Client: The target is the DUF2917 domain-containing protein from Neisseriales, possibly just one domain of it.

Target sequence: MNTQLSLTPNEVIRLPTGSRWECVGGIGWLTQHGQDVKLRCGFAIDITDPAGAVVEAMGGALQLRLSDSAPVAFGRLIESRRRLA

Starting antibody Fv, numbered sequentially along each chain: VH: QVQLVQSGGEVKKPGASVKVSCKASGYTFTGYFISWVRQAPGQGLEWMGWIDPKSGTAKYAQKVQGRVSMTIDTHTSTANMELRSLRSDDTAVYYCAKIKGGLGVILLDQAFDVWGQGTTVTVSS VL: DVVMTQSPLSLPVTLGQPASISCRSSQSLQTPVGNNILSWFQQRPGQSPRRLIYKASNRSSGVPDRFSGSGSGTDFTLKISRVEAEDVGVYYCMQPLHYPPTFGGGTKVEIK

Co-folded model of the target and the binder:
């Protein structure tokens, strides 16, 4: 499934609750539950805030990929399950 | 040309329901959320909710939660908003507006770029 | 919910003179990257709203350059440099950044 998004630094998006997104290019700044998270390439995060998460590109373009089969239900950066780069 | 065309005005009695339609053209329908906003006579704008046309998932403003249903017909590129148990203070012009998005994603920086013409709903006893 | 407070509520202006409308939010509309996510809408009598400004200072396509937006954080301003007769109507600020999206109460611009 081709489920990638590309954001420029001028775009601000909201990602839907209940989804999991992986940074595959650039660096993202993500806010949910009033907390800011820097989403680096090679990391994924679950969106658990009922209102969704607000995301921006830092510095340059940001590439995100939707994970259709994410097994994790937690709403924080997936450090214990992060992909090896 | 991007357009949102709404159904005609309606007069309803208290306790009835109303369904307002919003037909989209000139863009990829599933690439944009549809938001509903109402305006009582002489009053400001009040957000009622929005719906993701791809998933059919809607979010509603708390003041209308339980009385409103928003639905999508992707075959006809039409969004519908039904408001039940009408009261006199539901008298308003009801607008649809679009927000770019897809896969549940909403592009916030340019929200509500195109609006429908409005649908007047009058609730009178 | 984020409260959006506009002033003045009514703004009588003389044709050809400047007009200034204020909008204040109860929470910052500035993102961590520095974008200010605030829009201004114009509603002429009997018409649907039209977006004038997005991201605090960017004019939408087709909007005359006599309209300008400024501000950051919680304080924003819409200016009309020289009011024309077609500028009569109600102006709304709106924030989509914080769920749910919320509008200001409106500022009615009229020719005196």
């Amino acid at each position: 499934m081709n489920t990638q998004l590309s954001l420029t630094p001028n775009e601000v998006i909201r990602l839907p609750t209940g989804s999991r997104w992986e940074c595959v290019g650039g660096i993202g700044w993500l806010t949910q539950h009033g907390q800011d998270v820097k989403l680096r390439c090679g990391f994924a995060i679950d969106i658990t805030d009922p209102a969704g998460a607000v995301v921006e590109a830092m510095g340059g373009a940001l590439q995100l990929r939707l994970s259709d089969s994410a097994p994790v239900a937690f709403g924080r950066l997936i450090e214990s399950r992060r992909r090896l780069a | 040309q991007v357009q949102l065309v709404q159904s005609g005005g309606e007069v309803k009695k208290p306790g009835a329901s109303v369904k307002v339609s919003c037909k989209a053209s000139g863009y990829t329908f599933t690439g944009y959320f549809i938001s509903w906003v109402r305006q009582a006579p002489g009053q400001g704008l009040e957000w009622m909710g929005w719906i993701d046309p791809k998933s059919g998932t809607a979010k509603y403003a708390q003041k209308v939660q339980g009385r409103v249903s928003m639905t999508i017909d992707t075959h006809t590129s039409t969004a519908n908003m039904e408001l039940r148990s009408l009261r006199s203070d539901d008298t308003a012009v009801y607008y649809c507006a679009k927000i770019k998005g897809g896969l549940g994603v909403i592009l916030l920086d340019q929200a509500f770029d195109v609006w429908g013409q409005g649908t007047t709903v009058t609730v009178s006893s | 919910d984020v409260v959006m407070t506009q002033s003045p509520l009514s703004l009588p202006v003389t044709l050809g003179q400047p007009a200034s409308i204020s909008c204040r939010s109860s929470q910052s509309l500035q993102t961590p990257v520095g974008n200010n996510i605030l829009s201004w809408f114009q509603q002429r009598p009997g018409q649907s709203p039209r977006r004038l400004i997005y991201k605090a200072s960017n004019r939408s396509s087709g909007v005359p350059d006599r309209f300008s937006g400024s501000g950051s954080g919680t304080d924003f301003t819409l200016k009309i440099s020289r009011v024309e007769a077609e500028d009569v109507g109600v102006y709304y600020c709106m924030q989509p950044l914080h769920y749910p999206p919320t509008f200001g109460g409106g500022t009615k611009v009229e020719i005196k």

Consultant: Every structure and effect on binding here comes from computation, not experiment.

Client: What happens in the first trial, VH Gly104→Ile + VL Leu97→Thr?

Consultant: It ranks far worse than the start. VH Gly104 in CDR-H3 only grazes target Arg14 and Pro16, while VL Leu97 in CDR-L3 hydrogen-bonds to Arg14 through its backbone and rests against target Val54. The mutant cannot be placed reliably, so crowding at 104 and lost hydrophobic contact at 97 are only guesses.

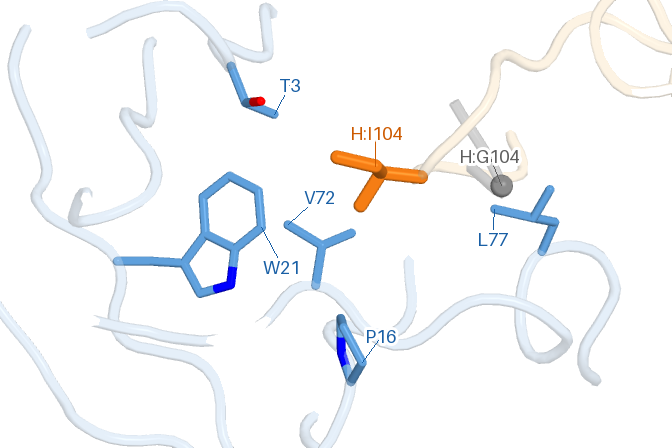
VH Gly104→Ile near target Thr3, Pro16 and Trp21, with the old side chain gray, the new one orange and target residues blue. Throughout, dashed lines are the polar contacts of just the one model drawn; the text goes by what most predictions agree on, which may be fewer bonds.

Client: And VH Leu103→Pro + VL Pro32→Ala?

Consultant: This is a poorer predicted binder. VH Leu103 loses its faint contact with target Thr3 and Pro16, while VL Ala32 in CDR-L1 still meets target Trp29, as proline does. Proline may constrain CDR-H3 awkwardly, but the contacts explain little.

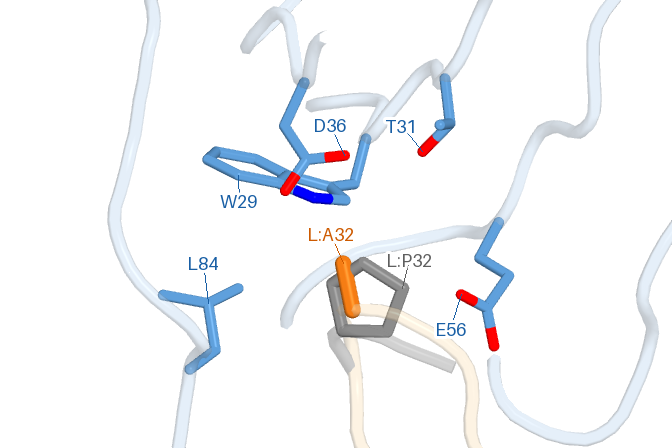
VL Pro32→Ala beside target Trp29, Asp36 and Glu56.

Client: What about VH Ile106→Ala + VL Tyr99→Arg?

Consultant: The pair is predicted to weaken binding greatly. VH Ala106 keeps the backbone-to-backbone hydrogen bond with target Arg14. VL Tyr99 lies against target Ala51, whereas arginine puts its positive charge beside Arg14. Repulsion is plausible, though the smaller side chain at 106 may also matter.

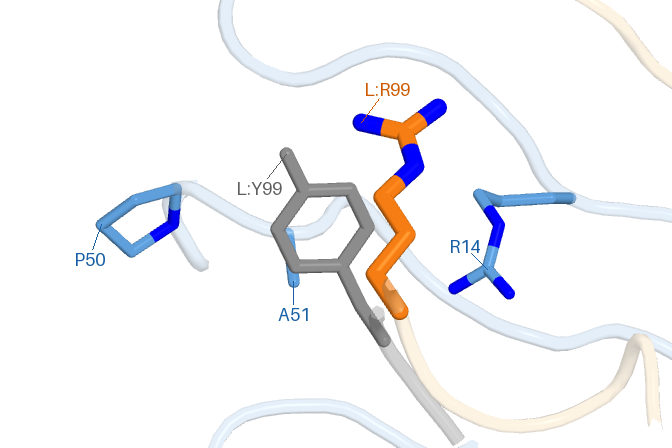
VL Tyr99→Arg with target Arg14, Pro50 and Ala51.

Client: Next is VH Leu103→Glu + VH Val105→Leu.

Consultant: That ranks much worse, with no dependable model of the complex. VH Leu103 is peripheral, but Val105 nestles among target Leu5, Ile13, Leu15 and Trp21. Leucine, longer and differently branched, may fit that hydrophobic patch badly, although the pairing leaves this unproven.

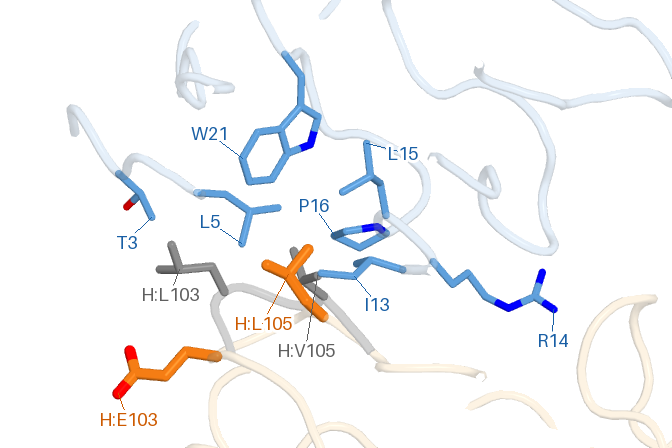
VH Val105→Leu and VH Leu103→Glu near target Thr3, Leu5, Ile13, Leu15 and Trp21.

Client: How does VH Leu107→Val + VL Pro32→Glu fare?

Consultant: It ranks worse. VH Val107 preserves leucine's contact with target Ile13. VL Glu32 still touches target Trp29 but also reaches Asp36, bringing negative charges together, which may be the cost.

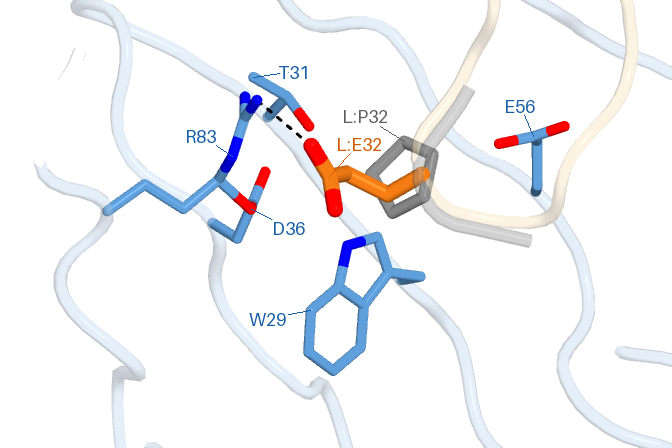
VL Pro32→Glu beside target Trp29, Asp36 and Arg83.

Client: And VL Pro32→Gly alone?

Consultant: It is a better predicted binder and becomes the current lead. Proline leans on target Trp29, while glycine just brushes Trp29 and Glu56, and VH Leu108 loses contact with target Val54. The contacts do not explain the gain; perhaps a more flexible CDR-L1 settles more easily.

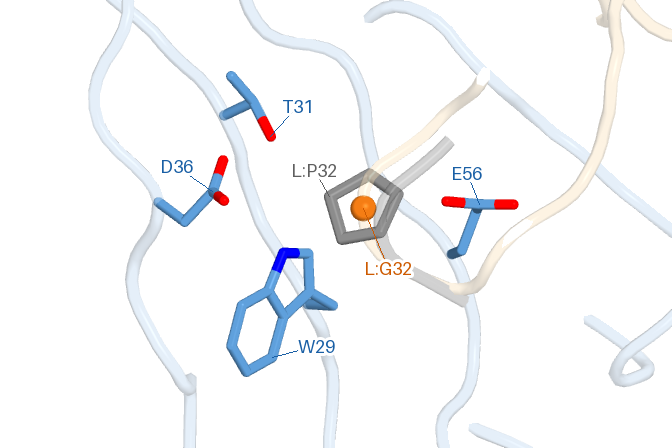
VL Pro32→Gly near target Trp29 and Glu56.

Client: What does VH Gly104→Ser do to that lead?

Consultant: It is predicted to weaken binding sharply. Glycine skims target Arg14, Leu15 and Pro16, while serine presses against Pro16. Elsewhere, VH Leu103 gains contact with target Thr3 and VH Asp109 loses contact with target Glu11. The loop seems to shift, so extra contact here need not mean a better fit.

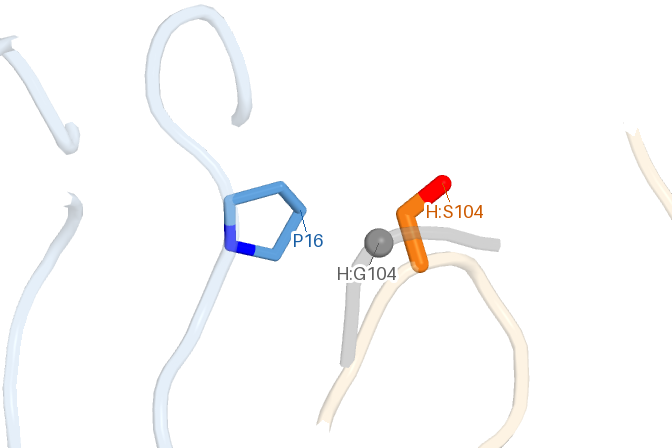
VH Gly104→Ser next to target Pro16.

Client: Then VL Asn35→Leu + VL Lys55→Tyr?

Consultant: The result is a far poorer predicted binder. VL Asn35 hydrogen-bonds to target Glu56, which leucine's side chain cannot do. In CDR-L2, Tyr55 keeps lysine's bond to the target Asn10 backbone and adds one to Val12. VL residues 32 and 33 gain backbone bonds to Glu56, but VH Leu108 slips off target Ile13 and Arg14. Either that slippage or the lost Asn35 bond could outweigh the gains.

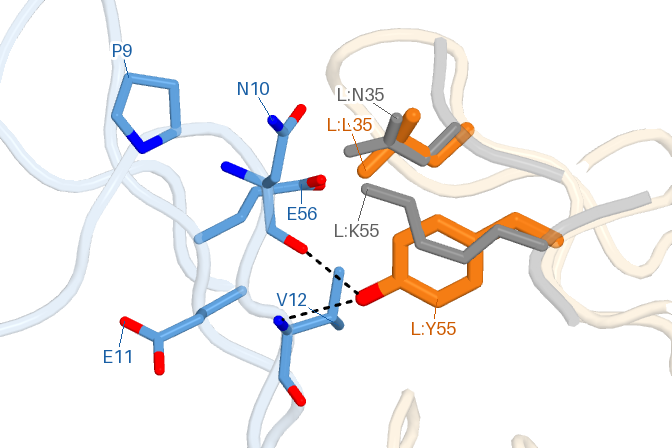
VL Asn35→Leu and VL Lys55→Tyr with target Asn10, Val12 and Glu56.

Client: What of VH Leu107→Glu + VH Leu108→Thr?

Consultant: It ranks far worse, and its placement on the target is uncertain. In the current lead, VH Leu107 covers target Ile13, and Leu108 lies across Val12, Ile13 and Arg14 while pairing its backbone with Val12. Threonine would offer less hydrophobic surface, and glutamate might repel target Glu11.

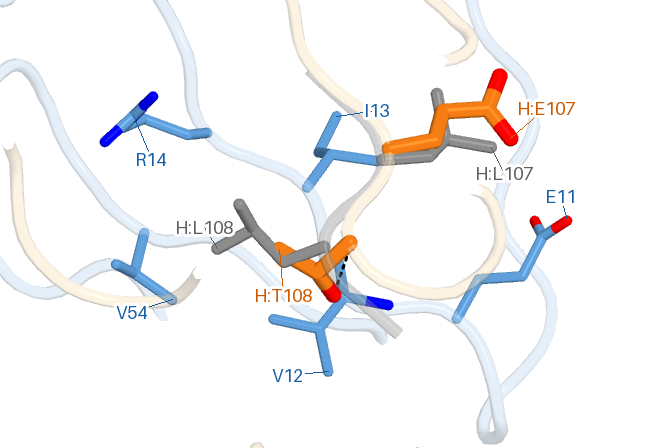
VH Leu108→Thr and VH Leu107→Glu near target Glu11, Val12, Ile13 and Arg14.

Client: How about VH Gly102→Asn + VH Leu107→Val?

Consultant: Together they are predicted to strengthen binding, and both enter the current lead. VH 102 has no lasting target contact before or after, and Val107 touches target Ile13 as leucine does, so the reason is unclear. The result does point to VL Glu32 as the likelier liability in the earlier Val107 pairing.

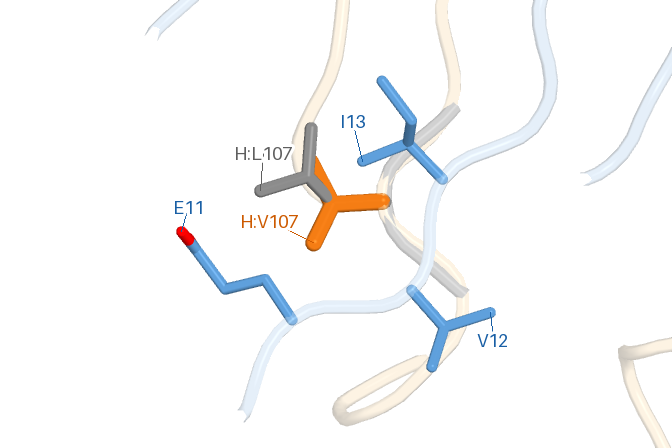
VH Leu107→Val beside target Glu11, Val12 and Ile13.

Client: And VH Leu108→Val + VL Thr31→Ser?

Consultant: This ranks worse than the current lead. VH Val108 retains the backbone bond and contact with target Val12 but no longer reaches Ile13 or Arg14. VL Ser31 keeps the hydrogen bond to target Glu56 without threonine's close packing. Both trims plausibly cost buried surface, despite a new backbone bond from VL Gly32 to Glu56.

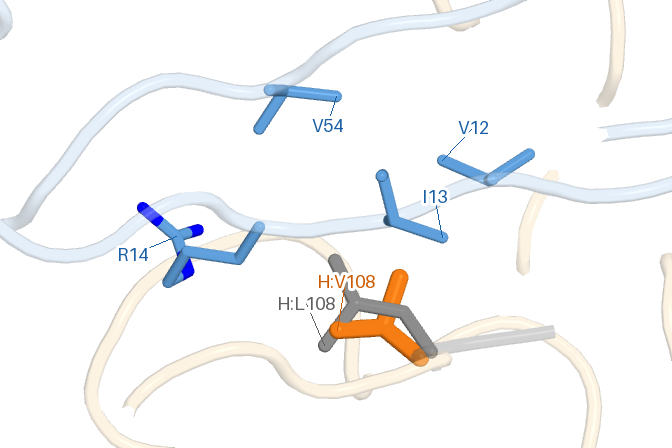
VH Leu108→Val with target Val12, Ile13, Arg14 and Val54.

Client: What comes of VH Val107→Asn + VL Val33→Arg?

Consultant: Predicted binding is essentially unchanged, so neither is kept. VH Asn107 stays on target Ile13 and hydrogen-bonds to Glu11, which also gains a salt bridge from VH Lys100. VL Arg33 keeps valine's contacts with target Trp29 and Glu56, adding Met58 and a backbone bond to Glu56. The cost of taking polar groups out of water may offset these additions.

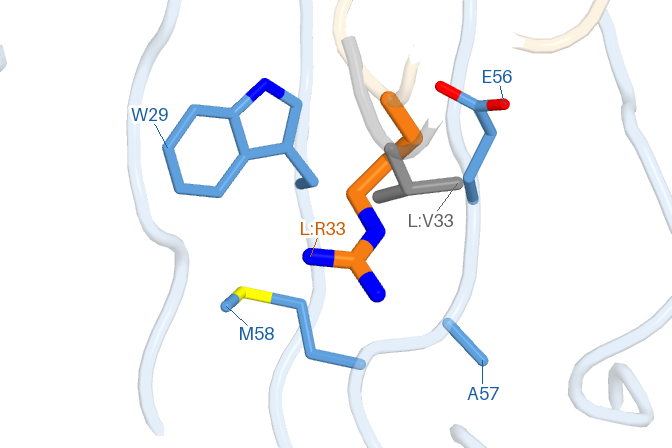
VL Val33→Arg among target Trp29, Glu56 and Met58.

Client: And VH Val107→Tyr + VL Val33→Asn?

Consultant: That is a better predicted binder, and it becomes the current lead. VH Tyr107 spans target Glu11 as well as Ile13. VL Asn33 holds on to target Trp29 and Glu56 and gains a backbone bond to Glu56. VH Lys100 forms a salt bridge with Glu11, VH Leu108 regains target Val54, and VL Gly32 bonds to Trp29 through its backbone, though VH Asp109 loses packing against target Val12. Broader coverage may help, but neither mutation can be credited alone.

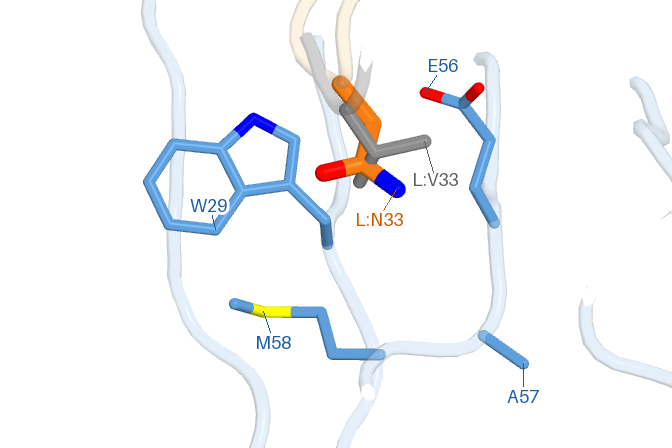
VL Val33→Asn near target Trp29, Glu56 and Met58.

Client: What about VH Asn102→Val + VL Gly32→Pro?

Consultant: It ranks about level, and the current lead stays. VH 102 still makes no stable target contact. VL Pro32 trades glycine's backbone bond to target Trp29 for packing against it. The salt bridge from VH Lys100 disappears, while VH Leu103 gains target Thr3 and Gln4. Glycine's earlier advantage may depend on its surroundings.

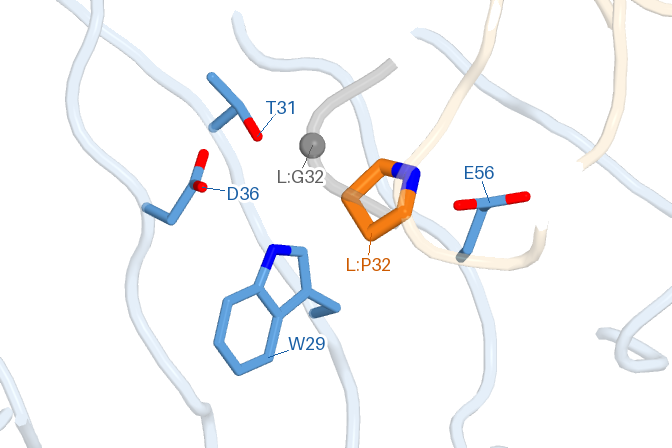
VL Gly32→Pro beside target Trp29 and Asp36.

Client: Next, VH Leu103→Glu + VL Gly32→Leu?

Consultant: There is no clear change in rank, so neither is adopted. VH Glu103 touches target Met1 and hydrogen-bonds to Thr3, where leucine only grazes Pro16. VL Leu32 meets target Trp29 and Asp36, and its backbone bond moves from Trp29 to Glu56. Losing the VH Lys100 salt bridge may offset this. Since Glu103 is tolerated here, VH Val105→Leu looks the likelier cause of that earlier large drop.

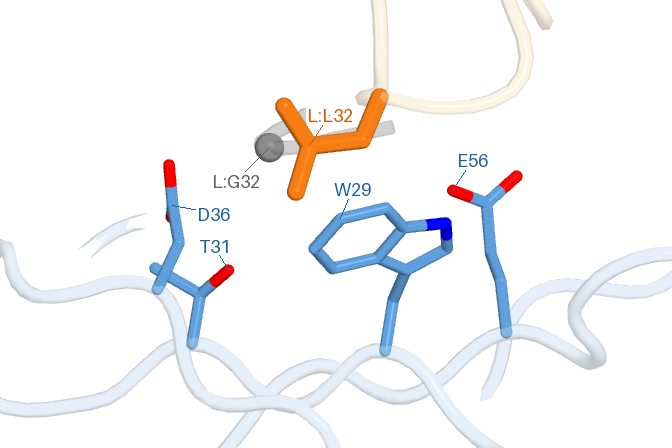
VL Gly32→Leu with target Trp29, Asp36 and Glu56.

Client: How does VH Lys54→His + VL Leu97→Ile do?

Consultant: It is a comparable predicted binder and is not carried forward. VH 54 in CDR-H2 has no persistent target contact either way. VL Ile97 preserves the backbone bond to target Arg14 and the contact with target Val54, as suits a similar hydrophobic side chain.

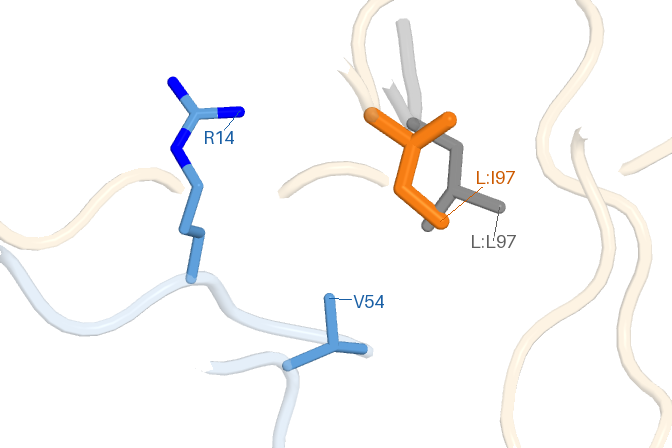
VL Leu97→Ile beside target Arg14 and Val54.

Client: And VH Gly104→Asn + VL Asn35→Lys?

Consultant: The ranking hardly moves, and the current lead stands. VH Asn104 presses on target Pro16, much as serine does. VL Lys35 replaces the hydrogen bond to target Glu56 with a salt bridge, touches Asn10 and Val12, and bonds to the Pro9 backbone. Lysine may compensate for a cost at 104, or asparagine may simply be tolerated there.

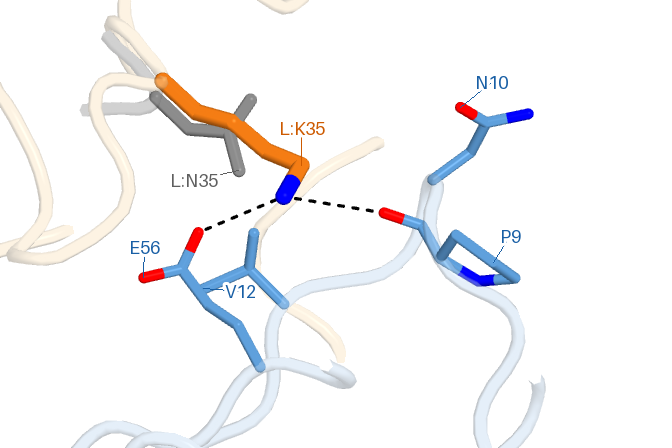
VL Asn35→Lys with target Pro9, Asn10, Val12 and Glu56.

Client: What about VH Tyr107→Phe + VH Asp109→Tyr?

Consultant: These are predicted to weaken binding. VH Phe107 keeps tyrosine's contacts with target Glu11 and Ile13. VH Tyr109 lies against target Asn10 and Glu11 but lacks aspartate's hydrogen bond to the Val12 backbone, and VL Gly32 and Asn33 lose their hold on target Trp29. The missing bond at 109 is a reasonable suspect, though the lost hydroxyl at 107 could contribute.

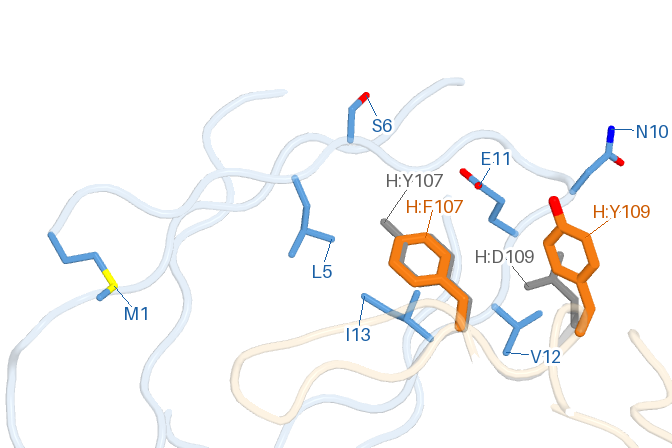
VH Tyr107→Phe and VH Asp109→Tyr near target Asn10, Glu11, Val12 and Ile13.

Client: Which design is best overall?

Consultant: The one carrying VH Gly102→Asn + VH Leu107→Tyr + VL Pro32→Gly + VL Val33→Asn. It ranks far better than the start, and its interface is predicted with confidence.

Final sequence: VH: QVQLVQSGGEVKKPGASVKVSCKASGYTFTGYFISWVRQAPGQGLEWMGWIDPKSGTAKYAQKVQGRVSMTIDTHTSTANMELRSLRSDDTAVYYCAKIKGNLGVIYLDQAFDVWGQGTTVTVSS VL: DVVMTQSPLSLPVTLGQPASISCRSSQSLQTGNGNNILSWFQQRPGQSPRRLIYKASNRSSGVPDRFSGSGSGTDFTLKISRVEAEDVGVYYCMQPLHYPPTFGGGTKVEIK

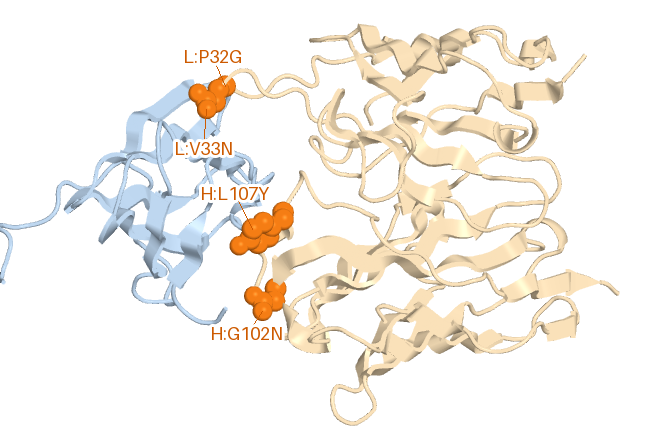
The whole final complex, with the target pale blue, the binder pale orange and side chains that differ from the start as orange spheres.

Client: So what does this target want from a binder?

Consultant: The predictions favor a CDR-H3 running along target Val12 to Arg14, held by backbone hydrogen bonds from VH Ile106 and Leu108. They favor valine at VH 105 for the hydrophobic patch of target Leu5, Ile13, Leu15 and Trp21, and leucine's reach at VH 108. VH 107 accepts several side chains that cover target Ile13, with tyrosine in the best design. Around target Glu11, that design uses VH Lys100 and Gln110, while VH Asp109 bonds to the Val12 backbone.

Target Glu56 suits hydrogen-bond donors or a positive charge, supplied by VL Thr31, the backbone of VL 33, and asparagine or lysine at VL 35. Leucine or isoleucine at VL 97 covers target Val54. Glycine is favored at VL 32, though proline and leucine are tolerated in some combinations, and it is the safest choice at VH 104.

The predictions argue against serine at VH 104, shorter side chains at VH 108, losing the polar group at VL 35, and like charges beside target Arg14 or Asp36. All but the first of these cautions rest on paired mutations and remain inferences.